The target is a DUF3168 domain-containing protein from an unclassified Paenibacillus.

Target sequence, possibly a single domain: MANFEKALTQELKKVLPKVFPLIAPEGTPVPYIVYKSSYGDRDRVLEGYGQQREIDVTVHVVGGSYSDMKNYTNTMIDSLLLLEQSTMGTDLIPVQHVHYEQPEEHVDPITKENHCFTEFKIRI

Starting nanobody, numbered sequentially along the chain: EVQLVESGGGQVETGGSLRLSCQASGSKFRIFLMAWFRQRPGKEREFVATIIILFGTTTYGSSVKGRFTISRDNAKSTVYLQMNSLKPEDTAVYYCYASTRRTESWGQGTQVTVSS

This is the structural model for those sequences.
Amino acid sequence: MANFEKALTQELKKVLPKVFPLIAPEGTPVPYIVYKSSYGDRDRVLEGYGQQREIDVTVHVVGGSYSDMKNYTNTMIDSLLLLEQSTMGTDLIPVQHVHYEQPEEHVDPITKENHCFTEFKIRI
Amino acid sequence: EVQLVESGGGQVETGGSLRLSCQASGSKFRIFLMAWFRQRPGKEREFVATIIILFGTTTYGSSVKGRFTISRDNAKSTVYLQMNSLKPEDTAVYYCYASTRRTESWGQGTQVTVSS
């Protein structure tokens, strides 16, 4: 869990330098990335549960112009998709497959900030 | 279309507290943000507080920061506004607001009256 999140943070920092789990510190200037991850489901095998995990990740790109937000989101998706059948982070965590859902774009009607959420399933 | 039902308004003395509730239902799309606005007598509707539902990120208007707290209970699809240290100038109709990727919705409003 912590090892996965460390590696995920390292990969996401290739897209934007400000990357935070769960919540960005108050006052963090845009643009930045926030993410959430699950503990991961394990597969049932004959002798109990296997070691492989399927982890749900939501990546939230905040801020920038609409064009910049879209570019950051696309770059982030490409970066995570390239991990498939490769490794992630400096600890070289093996990645079996990566799936994503179509990103959802929103505008905060008060702050006028652009927001985009992308959901992934990552099997390690 | 999101349906919003506010409750918890009423009359309270200066320095008192109230908690407003807003329950959301009927949304075809995931709610991105919920908020509270208010309209004071003779004034335009003004922003009070927001919460981004998925991540819990909050923002407050300057006149209420430190006194009001917005929170959520995702299991009940409800957001709350805890209002402490109330002042007569907080007297207003308070409106719940919700947005999705497709729609915006407003509640009917709940009256808060702060007496001296």

All structures and binding outcomes here were predicted computationally, and none was measured in an experiment.

Trial 1 combined two nanobody substitutions, L33R in CDR1 and T100S in CDR3. L33 had grazed the target's D108 and P109, and T100 its H106. The variant was predicted to bind more weakly than the starting design. It had no reliable placement on the target, and the blame could not be divided between the substitutions.

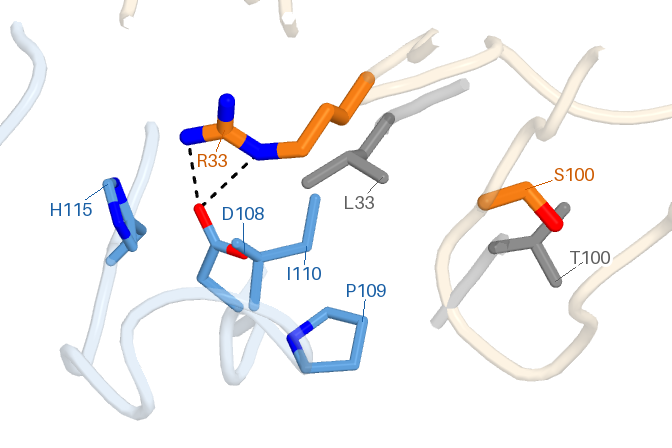
L33R and T100S near target D108, P109, I110 and H115, with old side chains gray, new ones orange and target residues blue. Each close-up shows one of several predicted models, with close polar atoms joined by dashes; the text counts only contacts that most of the models share.

Trial 2 made F32Y in CDR1, where the phenylalanine rested against the target's H106, D108, H115 and F117. It came out behind in the prediction, with no dependable binding mode. An added hydroxyl may be hard to accommodate among those residues.

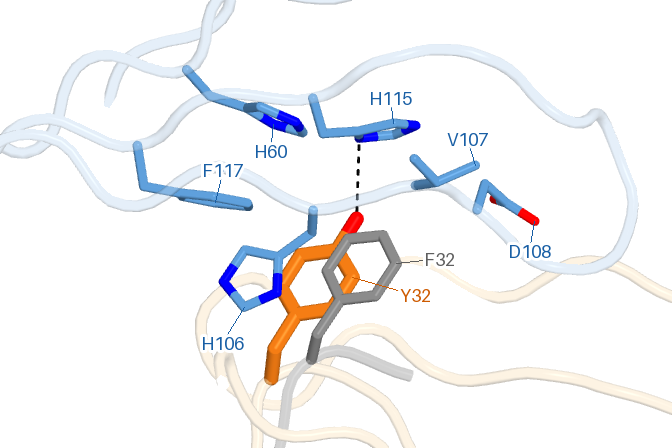
F32Y beside target H106, D108, H115 and F117.

Trial 3 paired F55S with T100I. F55, in CDR2, lay across the target's V34, Y35, K36, T58, H60 and F117, while T100 brushed H106. The pair was predicted to destabilize the complex, and the nanobody's position became uncertain. Losing so broadly engaged a ring was the likelier cause, though it was not isolated.

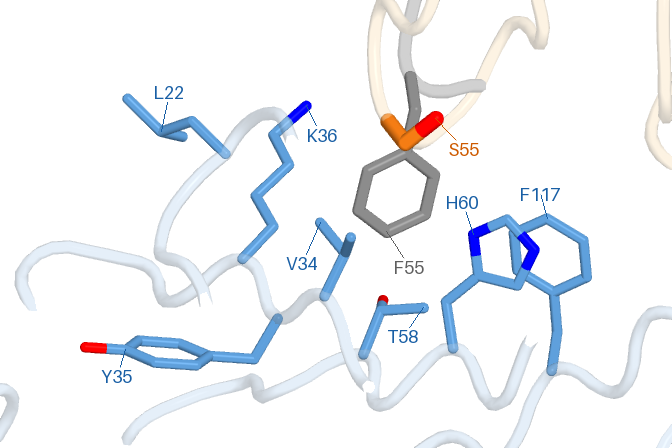
F55S with target V34, Y35, K36, T58, H60 and F117.

Trial 4 tried F55Y at that same patch, along with R30V in CDR1, whose arginine formed salt bridges to the target's E104 and E119. Weaker binding was predicted, without a settled orientation. Valine cannot pair with acids, but the tyrosine may also have contributed.

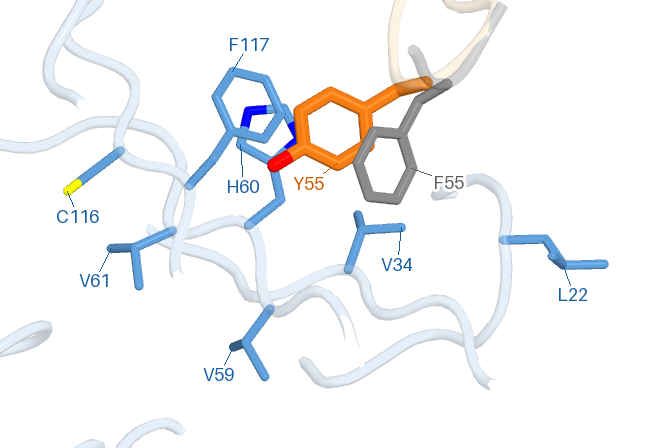
F55Y, overlaid on the earlier design's pose, near target V34, H60 and F117.

In trial 5, F32L replaced the ring lying against the target's H106, H115 and F117. The substitution was predicted to be harmful. No clear docking emerged, suggesting that hydrophobicity alone could not stand in for a flat aromatic face.

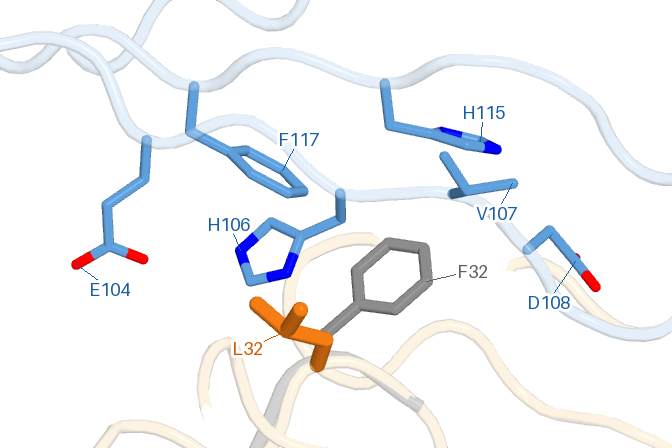
F32L, overlaid on the earlier design's pose, near target H106, D108, H115 and F117.

Trial 6 made L33I, at the leucine skimming the target's D108 and P109. This came out behind in the prediction and left the binding mode unresolved. Such light contacts did not explain the result, though isoleucine's branching near the backbone might have disturbed neighboring F32.

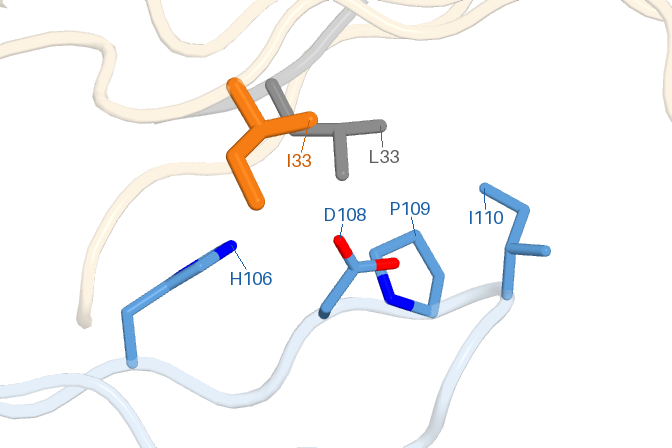
L33I near target D108, P109 and I110.

Trial 7 tested F32N, again at the ring beside the target's histidines and F117. The variant was predicted to bind more weakly and could not be placed reliably. A small, polar amide probably covered too little of this surface.

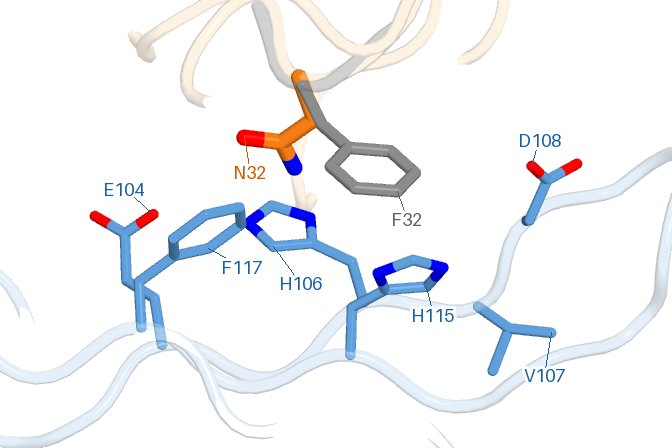
F32N, overlaid on the earlier design's pose, near target H106, D108, H115 and F117.

Trial 8 joined R30K to F55Y, altering both the salt bridges to the target's E104 and E119 and the ring beside its V34 and H60. The prediction put it behind, with no trustworthy docking. Keeping the positive charge was not enough: lysine may bridge two acids less well than arginine, or the tyrosine may have been the problem.

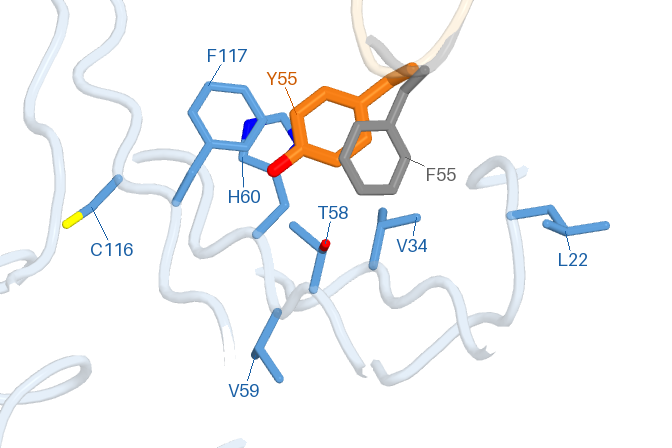
F55Y, overlaid on the earlier design's pose, near target V34, T58, H60 and F117.

Trial 9 combined F32Y, beside the target's H106 and F117, with Y97W in CDR3, where the tyrosine leaned on the target's P109. Together they were predicted to destabilize the complex, whose arrangement was uncertain. F32Y had already lost alone, so this said little about tryptophan.

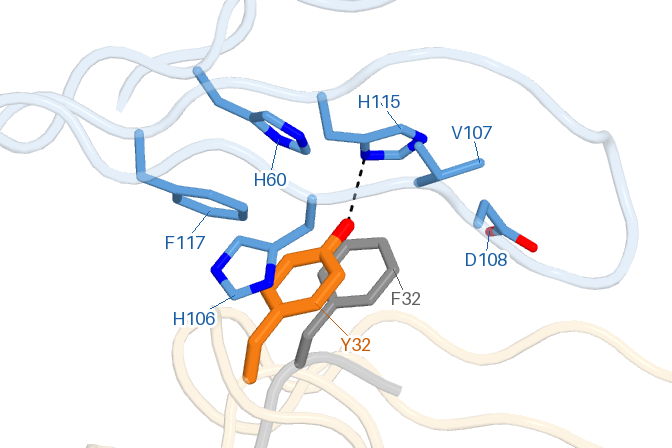
F32Y among target H106, V107, D108, H115 and F117.

Trial 10 put F32I into the site formed by the target's H106, D108, H115 and F117. It was predicted to be harmful, and no convincing complex resulted. Like leucine, isoleucine probably lacked the ring's reach and shape.

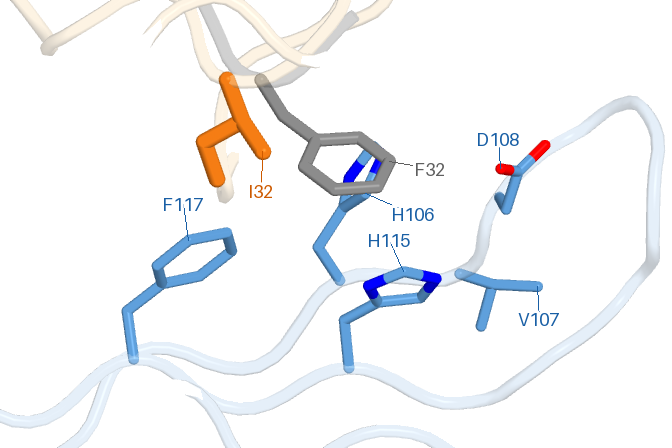
F32I beside target H106, D108, H115 and F117.

Trial 11 made S99T and R101K in CDR3. S99 had no consistent contact, and R101 only brushed the target's E105 and H106. The variant was predicted to bind more tightly and became the running best, so both substitutions were carried forward. T99 now grazed the target's P109, and K101 lay against its E104. A lysine near an acid and an extra methyl near a proline could each have helped.

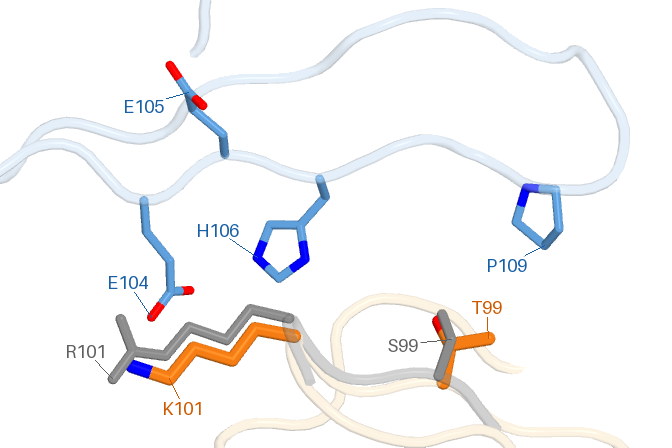
R101K and S99T with target E104, E105, H106 and P109.

Trial 12 applied L33R and Y97V to this running best, in which L33 rested on the target's D108 and Y97 on its P109. The result came out far behind in the prediction, with no stable placement. Arginine apparently gained nothing decisive from the nearby acid, and valine may have been too short to cover the proline.

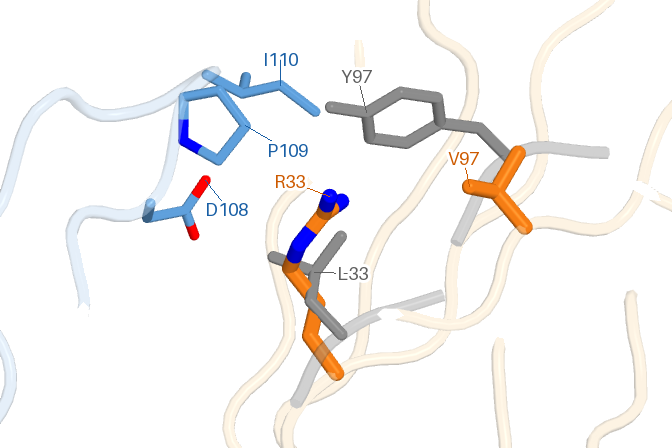
L33R and Y97V near target D108, P109 and I110.

Trial 13 revisited F32Y, with the phenylalanine still against the target's H106, D108, H115 and F117. Binding was predicted to be much weaker, and the docking was again indeterminate. The revised CDR3 did not seem to make the hydroxyl acceptable.

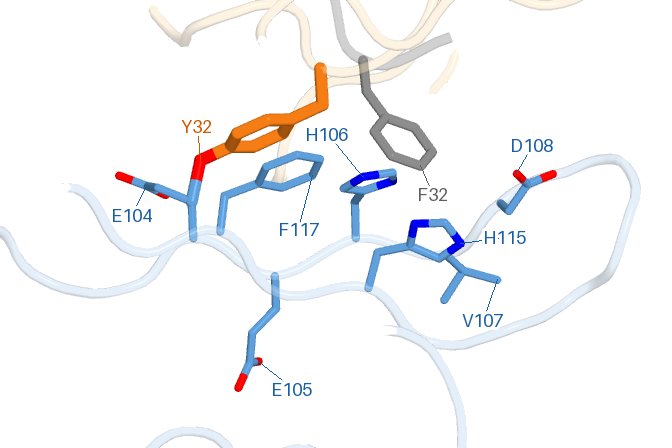
F32Y with target E104, H106, D108, H115 and F117.

Trial 14 brought together R30P and L33K, replacing the arginine paired with the target's E104 and E119 and the leucine on its D108. These were predicted to destabilize the complex severely, leaving no defined orientation. Proline removed the salt bridges and could have bent CDR1, while lysine put a charge at a hydrophobic position. Either might account for the loss.

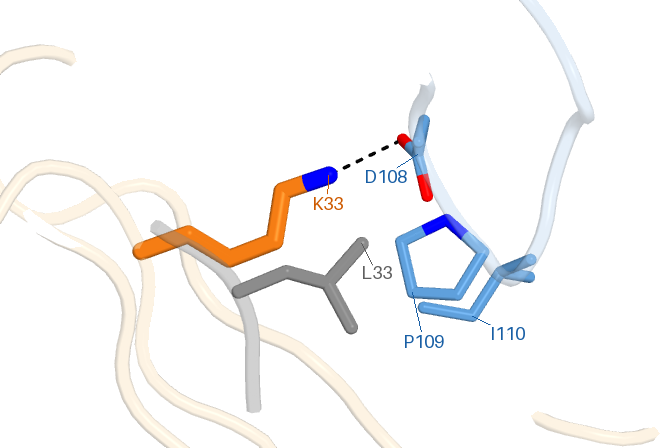
L33K near target D108, P109 and I110.

Trial 15 made I53M in CDR2 and Y97F in CDR3. I53 had no persistent target contact, and Y97 sat against the target's P109. The pair came out ahead in the prediction, and both joined the running best. F97 kept the proline contact, while M53 stayed off the target. The hydroxyl thus seemed dispensable, but the contacts did not explain the gain or show which substitution supplied it.

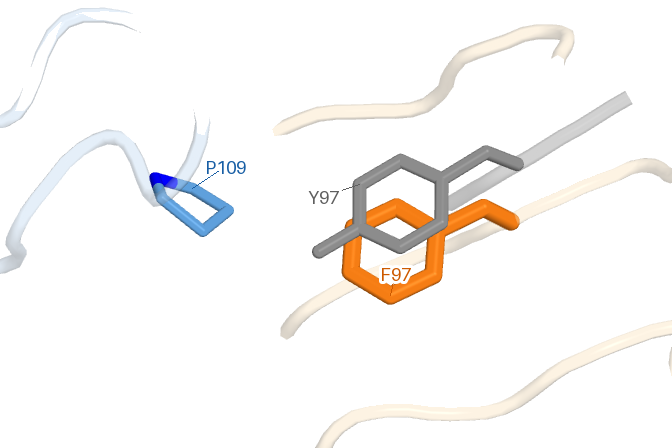
Y97F beside target P109.

Trial 16 combined T50P and F55Y in CDR2. T50 had pressed on the target's I110, and F55 on the patch around its V34 and H60. The variant was predicted to bind far more weakly and had no credible docking. Proline may have distorted the strand leading into CDR2, and the tyrosine remained a suspect too.

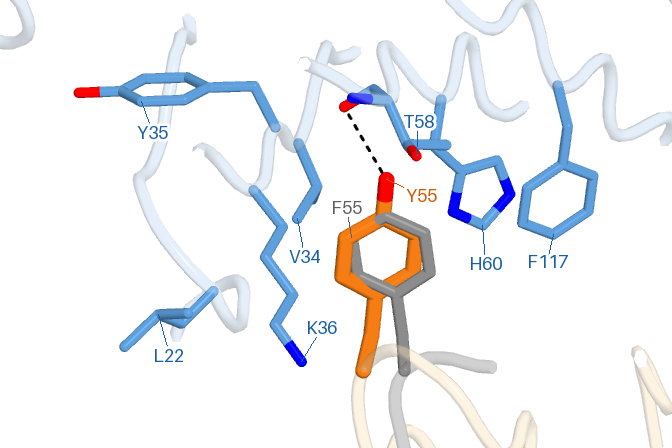
F55Y with target V34, Y35, K36, T58, H60 and F117.

Trial 17 made T50S alone, at the threonine against the target's I110. It was predicted to be helpful and was carried into the running best. Serine touched I110 only lightly, so added contact was not the explanation. Removing a methyl may have let that isoleucine settle among the nanobody's nearby hydrophobic residues.

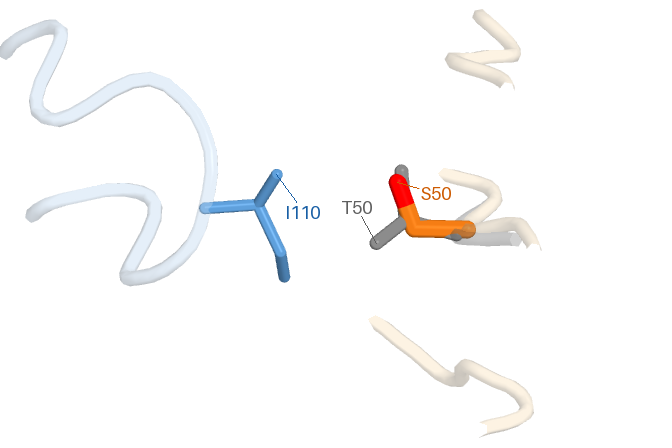
T50S beside target I110.

Trial 18 tested F32W at the ring contacting the target's H106, D108, H115 and F117. It came out behind the running best in the prediction. Tryptophan nevertheless kept those contacts, reached the target's V107 and hydrogen-bonded to its H106. The contacts did not explain the loss, though the larger ring may have fitted less comfortably.

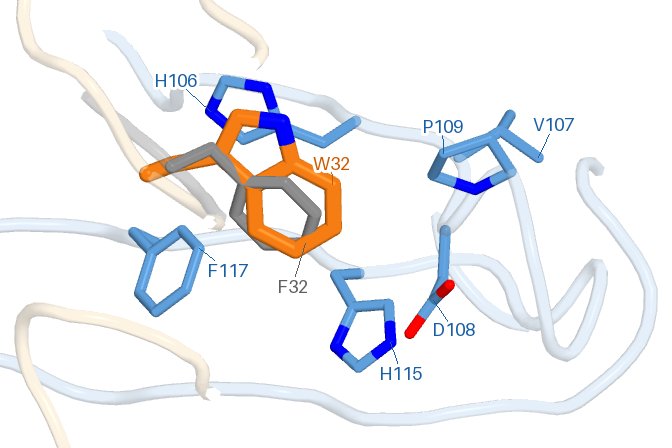
F32W with target H106, V107, D108, H115 and F117.

The best design overall came from trial 17 and carried T50S, I53M, Y97F, S99T and R101K. It was predicted to bind far more tightly than the start, with moderate confidence in the modelled interface.

Final sequence: EVQLVESGGGQVETGGSLRLSCQASGSKFRIFLMAWFRQRPGKEREFVASIIMLFGTTTYGSSVKGRFTISRDNAKSTVYLQMNSLKPEDTAVYYCFATTKRTESWGQGTQVTVSS

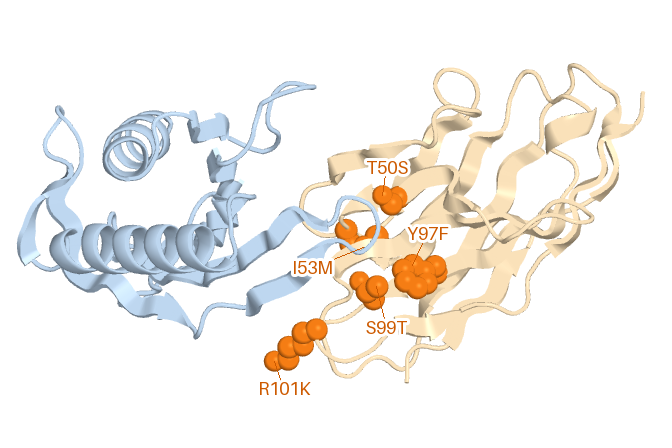
The final complex, with the target pale blue, the nanobody pale orange and side chains that differ from the start as orange spheres.

Against this target, the predictions favor two phenylalanines on the strand surface: binder F32 against target H106, D108, H115 and F117, and binder F55 across target V34, Y35, K36, T58, H60 and F117. Between them, binder L54 touched target F117 and made a backbone hydrogen bond to K36. Every replacement of F32 lost, whether aliphatic, polar or a larger aromatic. Variants replacing F55 lost too, although each carried a second substitution.

At the target's protruding loop, the predictions favor hydrophobic partners: binder L33, F37 and F47 around I110, a small serine at position 50, and an aromatic ring at 97 against P109. At the acidic edge they favor positive side chains, with binder R30 paired to target E119 and binder K101 against E104. Binder R72 ended up near the like-charged target K36, an untested possible liability.

The modelled results argue against isoleucine at binder position 33 and, less directly, against positive charges there, replacing R30, or prolines at 30 and 50. They favor keeping the aromatic anchors and making modest changes around them.